# A nanobody against a Bacteroidota cupin domain

The surface covered by this nanobody (VHH) was a β-strand at the start of the target chain, the loops on either side of it, and a tryptophan from another strand. The target was a cupin domain-containing protein from Bacteroidota, and the sequence may represent just one domain of it.

Target: MSDVIFEPKARNSWHSHPGGQILIATAGKGYYQEKGKPIQVLNPGDVVAIPADVVHWHGANSDSGFTHIAINTKVHLGATQWYAPVTEEEYNHK

Starting nanobody: EVQLVESGGGVVQPGGSLRLSCAASGFTFDDYGMSWVRQAPGKGPEWVSSIAGNGLIRLYADSVKGRFTISRDNSKNTLYLQMNSLRPEDTALYYCARDAGPFDFGRFDYSSQGTLVTVSS

Modelled complex:
């Protein structure tokens, strides 16, 4: 288990985990969004339990970086499914 | 063909610094994440650090966090590892690897031969 460090504005692509995932914010300010829902701000100490197969993304806010721990659960159910990149418009639609 | 060629190894005193380079060819460099892996004498491979294709997401093993910095220059197809505050336990063969997926750091499909780093007084 290691910290994932995002530079300002950096984010991954839309994706899902067949076994779900837990994010634990440890530094900076992050964004988390499930497809079809508004962006959620993550501050240090916040925990998100991401349900299985829910399409989402996460990354850093525009002004600072973001660091989190990722815990993939029930990994025997399959690997991460990757979809489209998060567009600038999607990232800025807060 | 995919080629990864590393350099920059050598002998350094404890507390010293080294910068490793890994030159990549045969693929679109910025489409892939990259990693550094090390193998100490008599031990198995140990993942050290990873960086996303665009350079904006980085991961470090706890044993090197705060001392090592991974970076890449996509205009030169080159991956770097700046190693500061080196300790004798950092002595190992260091090699670079291409990650198989865009964000699945630590899943390698190609690796280099390695460059020896020795930290001793």
């Amino acid at each position: 288990m290691s910290d994932v460090i995002f530079e300002p504005k950096a984010r991954n692509s839309w994706h899902s985990h067949p076994g779900g995932q837990i994010l634990i914010a440890t530094a900076g300010k992050g964004y988390y969004q499930e497809k079809g829902k508004p962006i959620q701000v993550l501050n240090p100490g916040d925990v998100v339990a991401i349900p299985a197969d829910v399409v989402h993304w996460h990354g850093a806010n525009s002004d600072s970086g973001f660091t989190h721990i990722a815990i993939n659960t029930k990994v025997h159910l399959g690997a991460t499914q990757w979809y489209a990149p998060v567009t600038e418009e999607e990232y800025n639609h807060k | 063909e995919v080629q990864l060629v590393e350099s920059g190894g050598g002998v350094v005193q404890p507390g010293g610094s080294l910068r490793l380079s890994c030159a990549a060819s045969g693929f679109t460099f910025d489409d892939y994440g990259m990693s550094w892996v090390r193998q100490a004498p008599g031990k198995g491979p140990e993942w050290v650090s990873s960086i996303a294709g665009n350079g904006l997401i980085r991961l470090y093993a706890d044993s090197v966090k705060g001392r090592f910095t991974i970076s890449r220059d996509n205009s030169k197809n080159t991956l770097y590892l700046q190693m500061n505050s080196l300790r004798p336990e950092d002595t190992a063969l260091y090699y670079c690897a291409r990650d198989a997926g865009p964000f699945d750091f630590g899943r390698f499909d190609y690796s280099s031969q390695g460059t020896l780093v020795t930290v001793s007084s």

All structures and binding effects here were computed, not measured, and may be mistaken.

In the starting model, binder L56 through Y60 ran alongside the target strand, pairing backbones with target I5 and E7. Binder W47 lay against target S2, binder K65 formed a salt bridge with target D3, and F103 in the binder's CDR3 loop met target N12 and W82.

Each mutant was built from, and compared with, the best design so far, called the reference. Mutations always refer to the binder, whose numbering is sequential and follows no antibody scheme.

## The paired strand and CDR3

I57F put an aromatic ring in place of an isoleucine that rested against target F6 and R11. Predicted binding was greatly reduced. The mutant could not be placed reliably on the target, perhaps because the ring did not fit the space that isoleucine occupied.

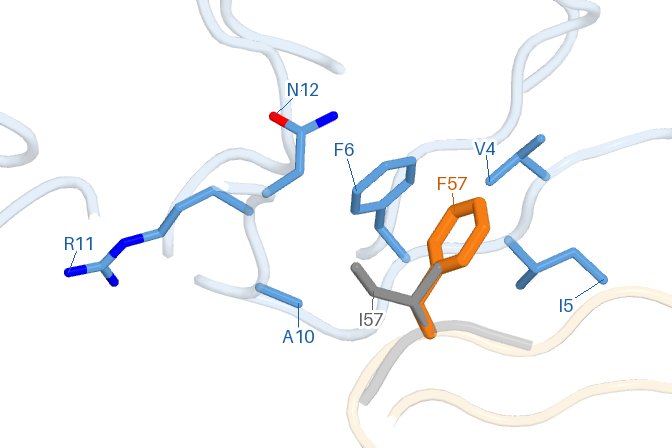
I57F overlaid on the reference pose near target F6 and R11, with the old side chain gray, the new one orange and target residues blue. In every panel, a dashed line is a polar contact in that particular model; a bond that most other predictions lack is treated as absent in the text.

L56K+I57F+R58M+P102S changed three strand residues and a proline with no stable target contact. L56 had touched target E7 and A10, I57 had touched F6 and R11, and R58 had paired with I5 and formed a salt bridge with E7. Predicted binding fell sharply, and no dependable pose emerged. I57F had done as much alone, so the other effects could not be read.

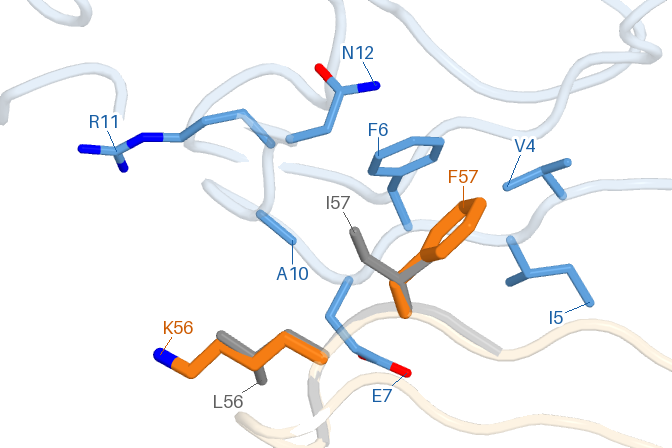
I57F and L56K overlaid on the reference pose, with target F6, E7, A10 and R11.

A100R replaced a CDR3 alanine that had no lasting contact with the target. Predicted binding improved, and this mutant became the reference. The arginine made no lasting contact either, leaving the gain without a direct explanation.

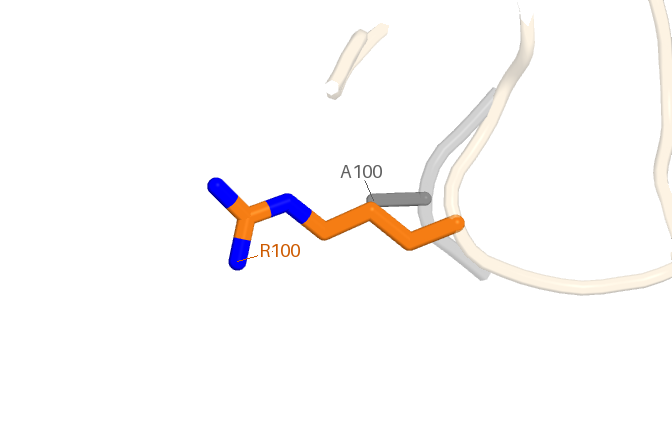
A100R, with the earlier binder laid onto the new pose and no target residue near enough to draw.

I57F was then made on the R100 background, again replacing the side chain against target F6 and R11. Predicted binding was far lower, with no trustworthy pose. The CDR3 arginine apparently did not offset a poor fit here.

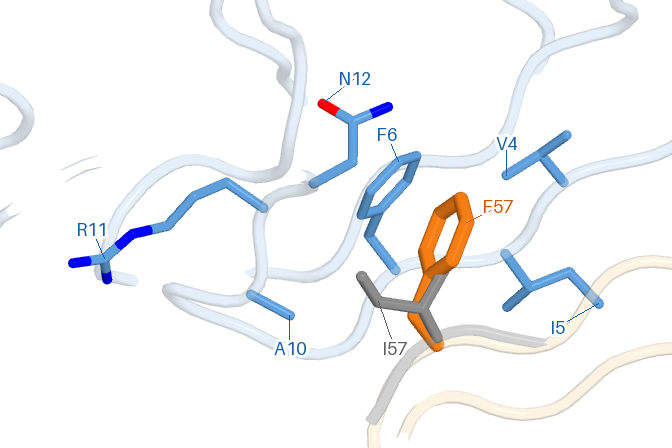
I57F superimposed on the reference pose beside target F6, R11 and N12.

L56I exchanged leucine for its isomer at a residue that lay against target E7 and hydrogen-bonded to its backbone. This greatly reduced predicted binding and left the binder's placement uncertain. Isoleucine branches closer to the backbone, which may have crowded the pairing with E7.

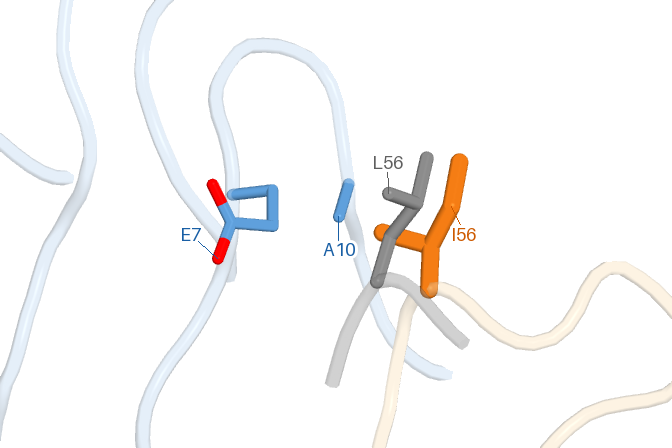
L56I beside target E7 and A10.

I57T gave the position facing target F6 and R11 a smaller, polar side chain that was still β-branched. Predicted binding dropped steeply, and the model settled on no clear pose. Branching alone seemed insufficient without isoleucine's nonpolar surface.

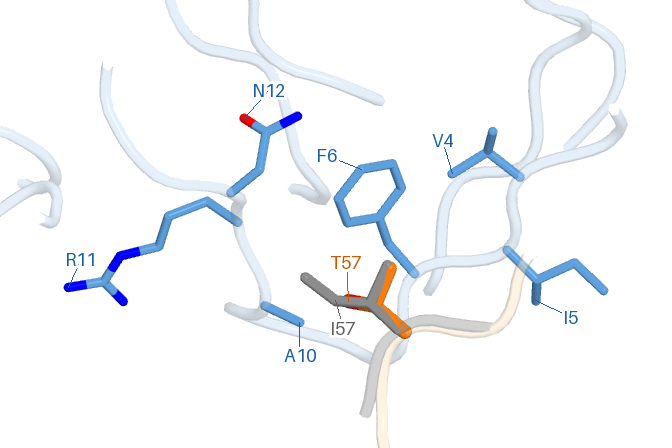
I57T overlaid on the reference pose near target F6 and R11.

In N54D+L56F+P102G+F103Y, the old L56 had contacted target E7 and F103 had contacted target N12, while N54 and P102 had no steady partners. Predicted binding was reduced. F56 kept the E7 contacts, Y103 met target N12 and W82, G102 grazed W82, and binder I57 also reached N12. These added contacts did not explain the loss, and no single mutation could be blamed.

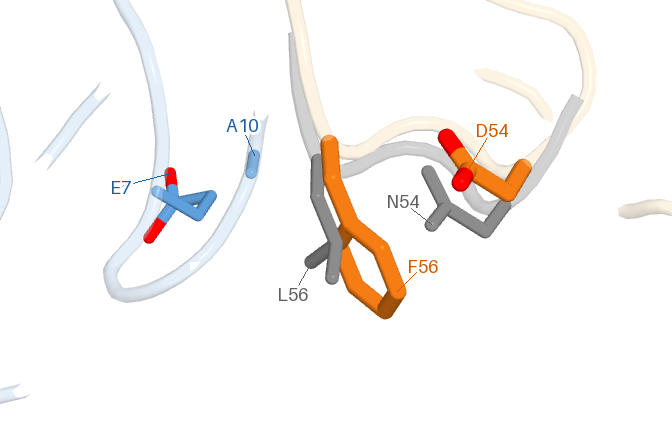
L56F and N54D, with target E7 and A10.

## The side chains facing target I5, F6 and E7

R58Y replaced the arginine that paired with the backbone of target I5 and formed a salt bridge with target E7. Predicted binding was improved, and Y58 joined R100 in the reference.

The tyrosine kept the backbone bond, lay against both I5 and E7, and hydrogen-bonded to E7. Its ring probably covered the strand better while its hydroxyl still gave the glutamate a polar partner. Elsewhere, binder L56 gained target A10, and binder F103 and D104 engaged target W82 as F105 let go of it. Binder Y60 lost a backbone bond to target D3.

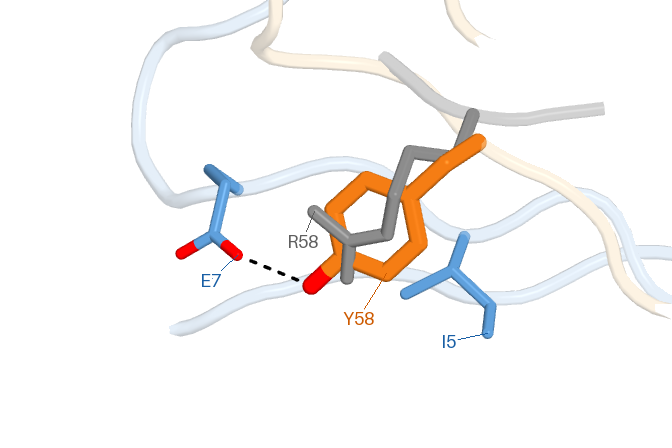
R58Y beside target I5 and E7.

L56A+Y58R+G101E+F103P altered the leucine on target E7 and A10, the tyrosine on I5 and E7, a glycine without steady contacts, and the phenylalanine on N12, S13 and W82. The result was a large reduction in predicted binding. Backbone pairing survived and R58 restored the salt bridge, but A56 no longer reached A10, and E101 and P103 only brushed W82. Lost side-chain packing at several sites was a likely cause.

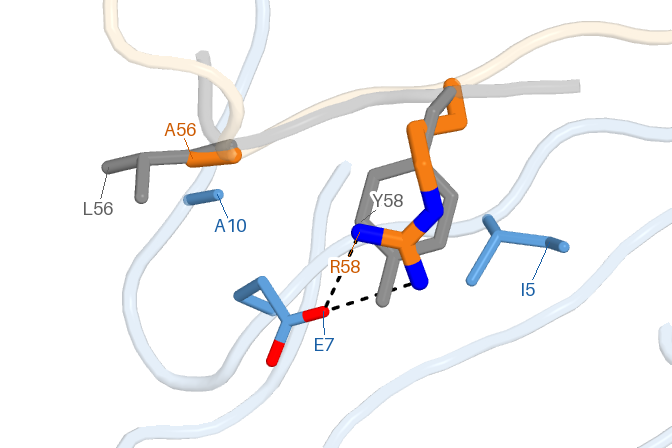
Y58R and L56A, with target I5, E7 and A10.

I57T, now next to Y58, again replaced the isoleucine touching target F6 and R11. Predicted binding was reduced. This time a pose held, with T57 touching only F6. Binder F103 picked up target R11, and binder L56 lost target A10. Threonine was probably too short to span F6 and R11.

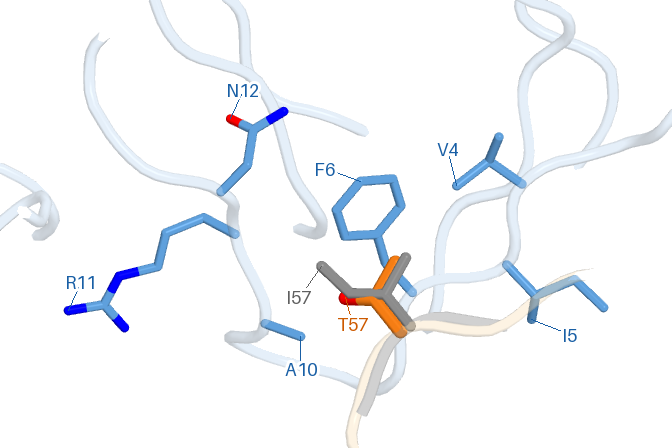
I57T among target F6, A10 and R11.

N54D+Y58R+R100A+P102E removed the tyrosine from target I5 and E7 and changed three residues that lacked steady contacts. Predicted binding declined greatly. R58 formed its salt bridge with E7 and binder Y60 regained its backbone bond to target D3, while the other new residues found no partners. Undoing both earlier gains plausibly accounted for the decline, although the added acids were not isolated.

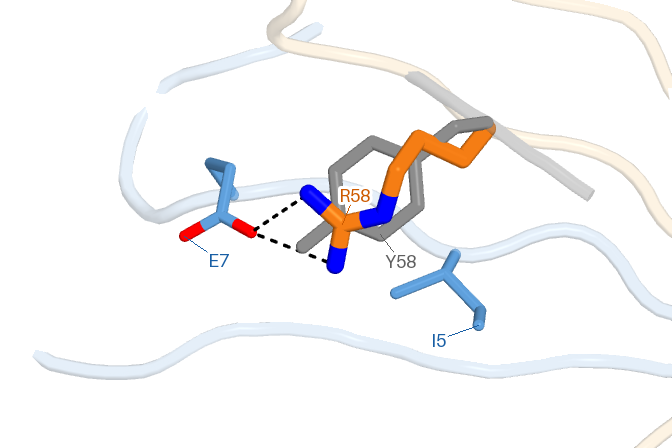
Y58R next to target I5 and E7.

## The loops around the interface

G33A+N54G+P102E+R107N changed peripheral residues, of which only R107 had even brushed the target, at A79. Predicted binding improved, and all four mutations were carried into the reference. None of the new residues touched the target consistently, so the contacts offered no explanation. Loop shape or the more negative charge may have mattered, but the credit belonged to the set.

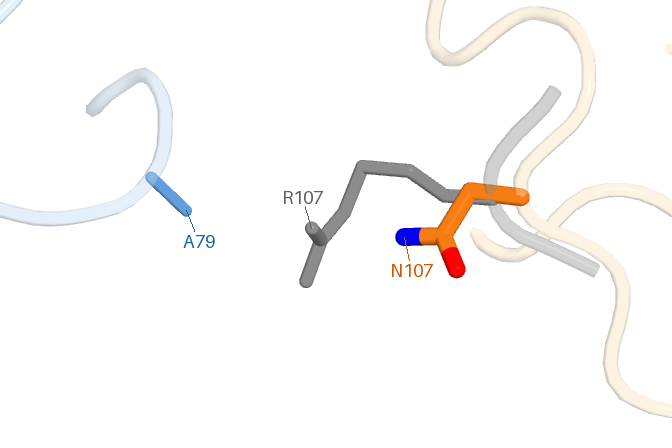
R107N near target A79.

## Along the strand, from target S2 to E7

I57L moved a branch point in the side chain against target F6 and R11, preserving its size and nonpolar character. Predicted binding was greatly reduced, and no reliable pose was found. Together with the phenylalanine and threonine results, this suggested that the site depended on isoleucine's particular shape.

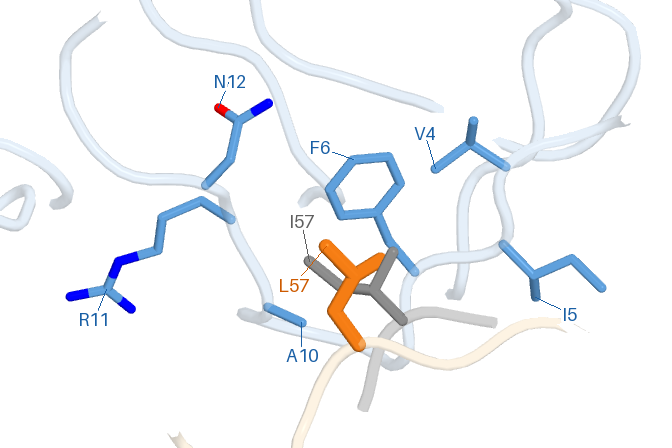
I57L with target V4, F6 and R11.

L56A+I57A+Y58R+N107R altered the three residues covering target I5, F6, E7, A10 and R11, plus an asparagine with no regular contact. A steep fall in predicted binding followed. The binder had no well-defined position, probably because so much nonpolar surface had been removed from its strand.

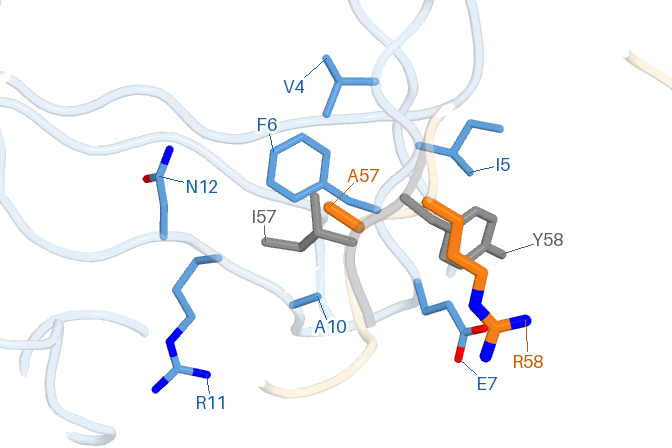
I57A and Y58R overlaid on the reference pose, with target I5, F6, E7 and R11.

L56I+I57W+Y58L+L59I put different hydrophobic residues at those same three strand positions and at L59, which lay against target V4. Predicted binding was much reduced, without a credible pose. Hydrophobicity alone appeared insufficient. L56I had already been costly by itself, and tryptophan may have been too bulky at position 57.

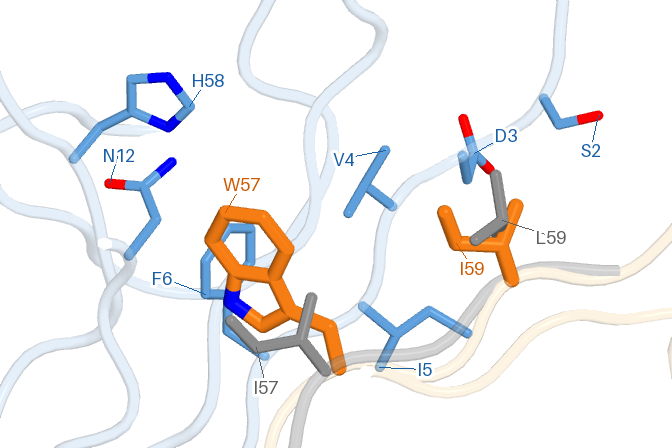
I57W and L59I overlaid on the reference pose, with target S2, V4, F6 and N12.

Y58R, by itself, took away the tyrosine that covered target I5 and hydrogen-bonded to E7. This reduced predicted binding greatly. R58 kept the backbone bond and formed the E7 salt bridge, and binder K65 gained packing against target D3. The single reversal supported the idea that ring packing with a hydrogen bond was worth more here than a charge pair.

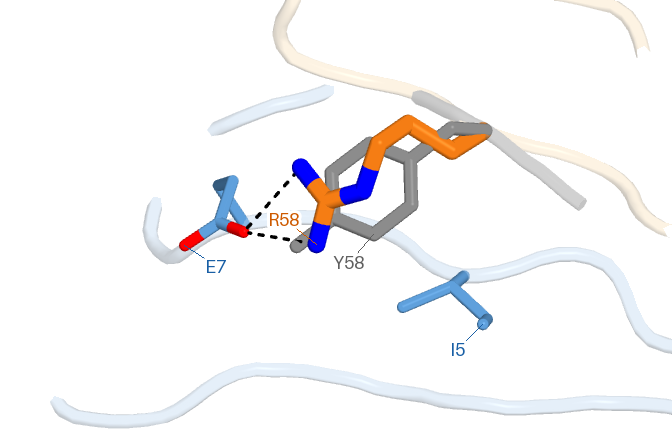
Y58R alongside target I5 and E7.

G54N+Y58R+R100A+N107R restored four starting residues; among those replaced, only Y58 had steady contacts, with target I5 and E7. Predicted binding fell far below that of the reference. Among other shifts, R58 paired with E7, R107 rested on target A79, and target N12 passed from binder F103 to I57. Losing the tyrosine could have been enough to cause the drop.

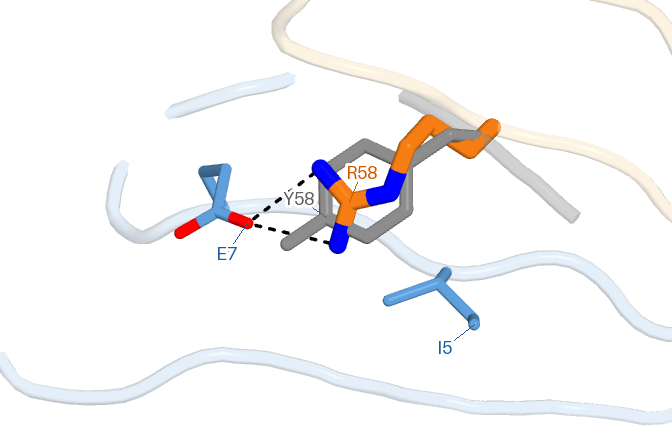
Y58R with target I5 and E7.

L59E placed a charged side chain where leucine had rested against target V4. Predicted binding was strongly reduced. E59 still touched V4 and added packing and a hydrogen bond with target S2, while binder E102 reached target W82 and F103 lost target N12. The new bond probably did not repay the cost of partly burying a carboxylate beside valine.

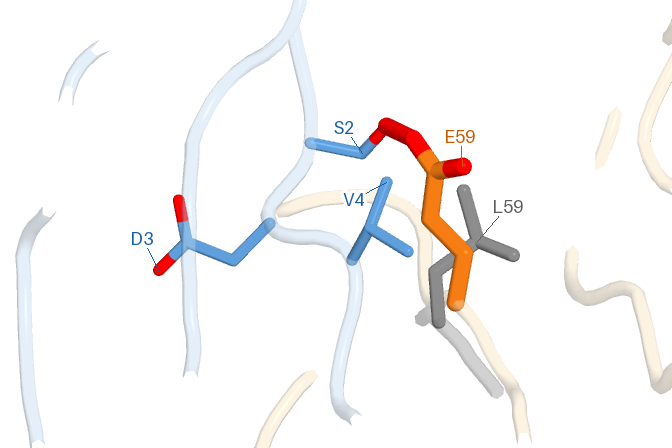
L59E beside target S2, D3 and V4.

## The whole interface

The best design was G33A+N54G+R58Y+A100R+P102E+R107N. Its predicted binding was greatly improved over the start, and its interface was modelled with confidence.

Final nanobody: EVQLVESGGGVVQPGGSLRLSCAASGFTFDDYAMSWVRQAPGKGPEWVSSIAGGGLIYLYADSVKGRFTISRDNSKNTLYLQMNSLRPEDTALYYCARDRGEFDFGNFDYSSQGTLVTVSS

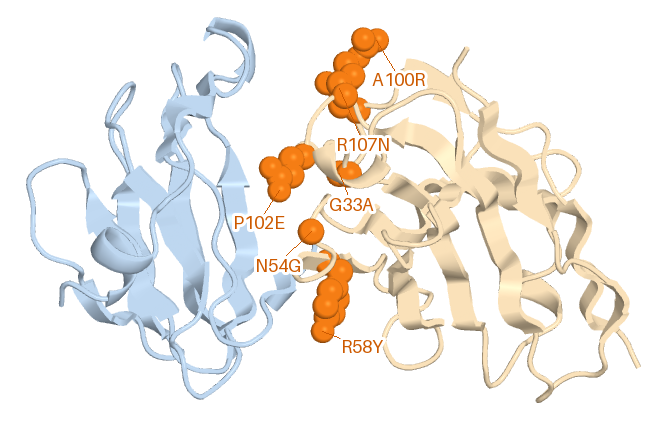
The final complex, with the target pale blue, the binder pale orange and side chains that differ from the start as orange spheres.

The predictions favored a binder strand that paired its backbone with target I5 and E7 and carried closely fitting side chains. These were leucine at 56 against target E7 and A10, isoleucine at 57 against F6 and R11, tyrosine at 58 over I5 and E7, and leucine at 59 against V4. Binder W47, Y60 and K65 held the stretch from target S2 to I5, and aromatic F103 covered target N12, S13 and W82, though none of these was tested alone.

Away from the direct contacts, the predictions preferred R100 and the combination of A33, G54, E102 and N107, for reasons that remained unclear. They argued against isoleucine at 56, every replacement tried at 57, a return to arginine at 58, and glutamate at 59. On this surface, preserving side-chain shape and nonpolar packing appeared to matter more than adding a salt bridge or hydrogen bond.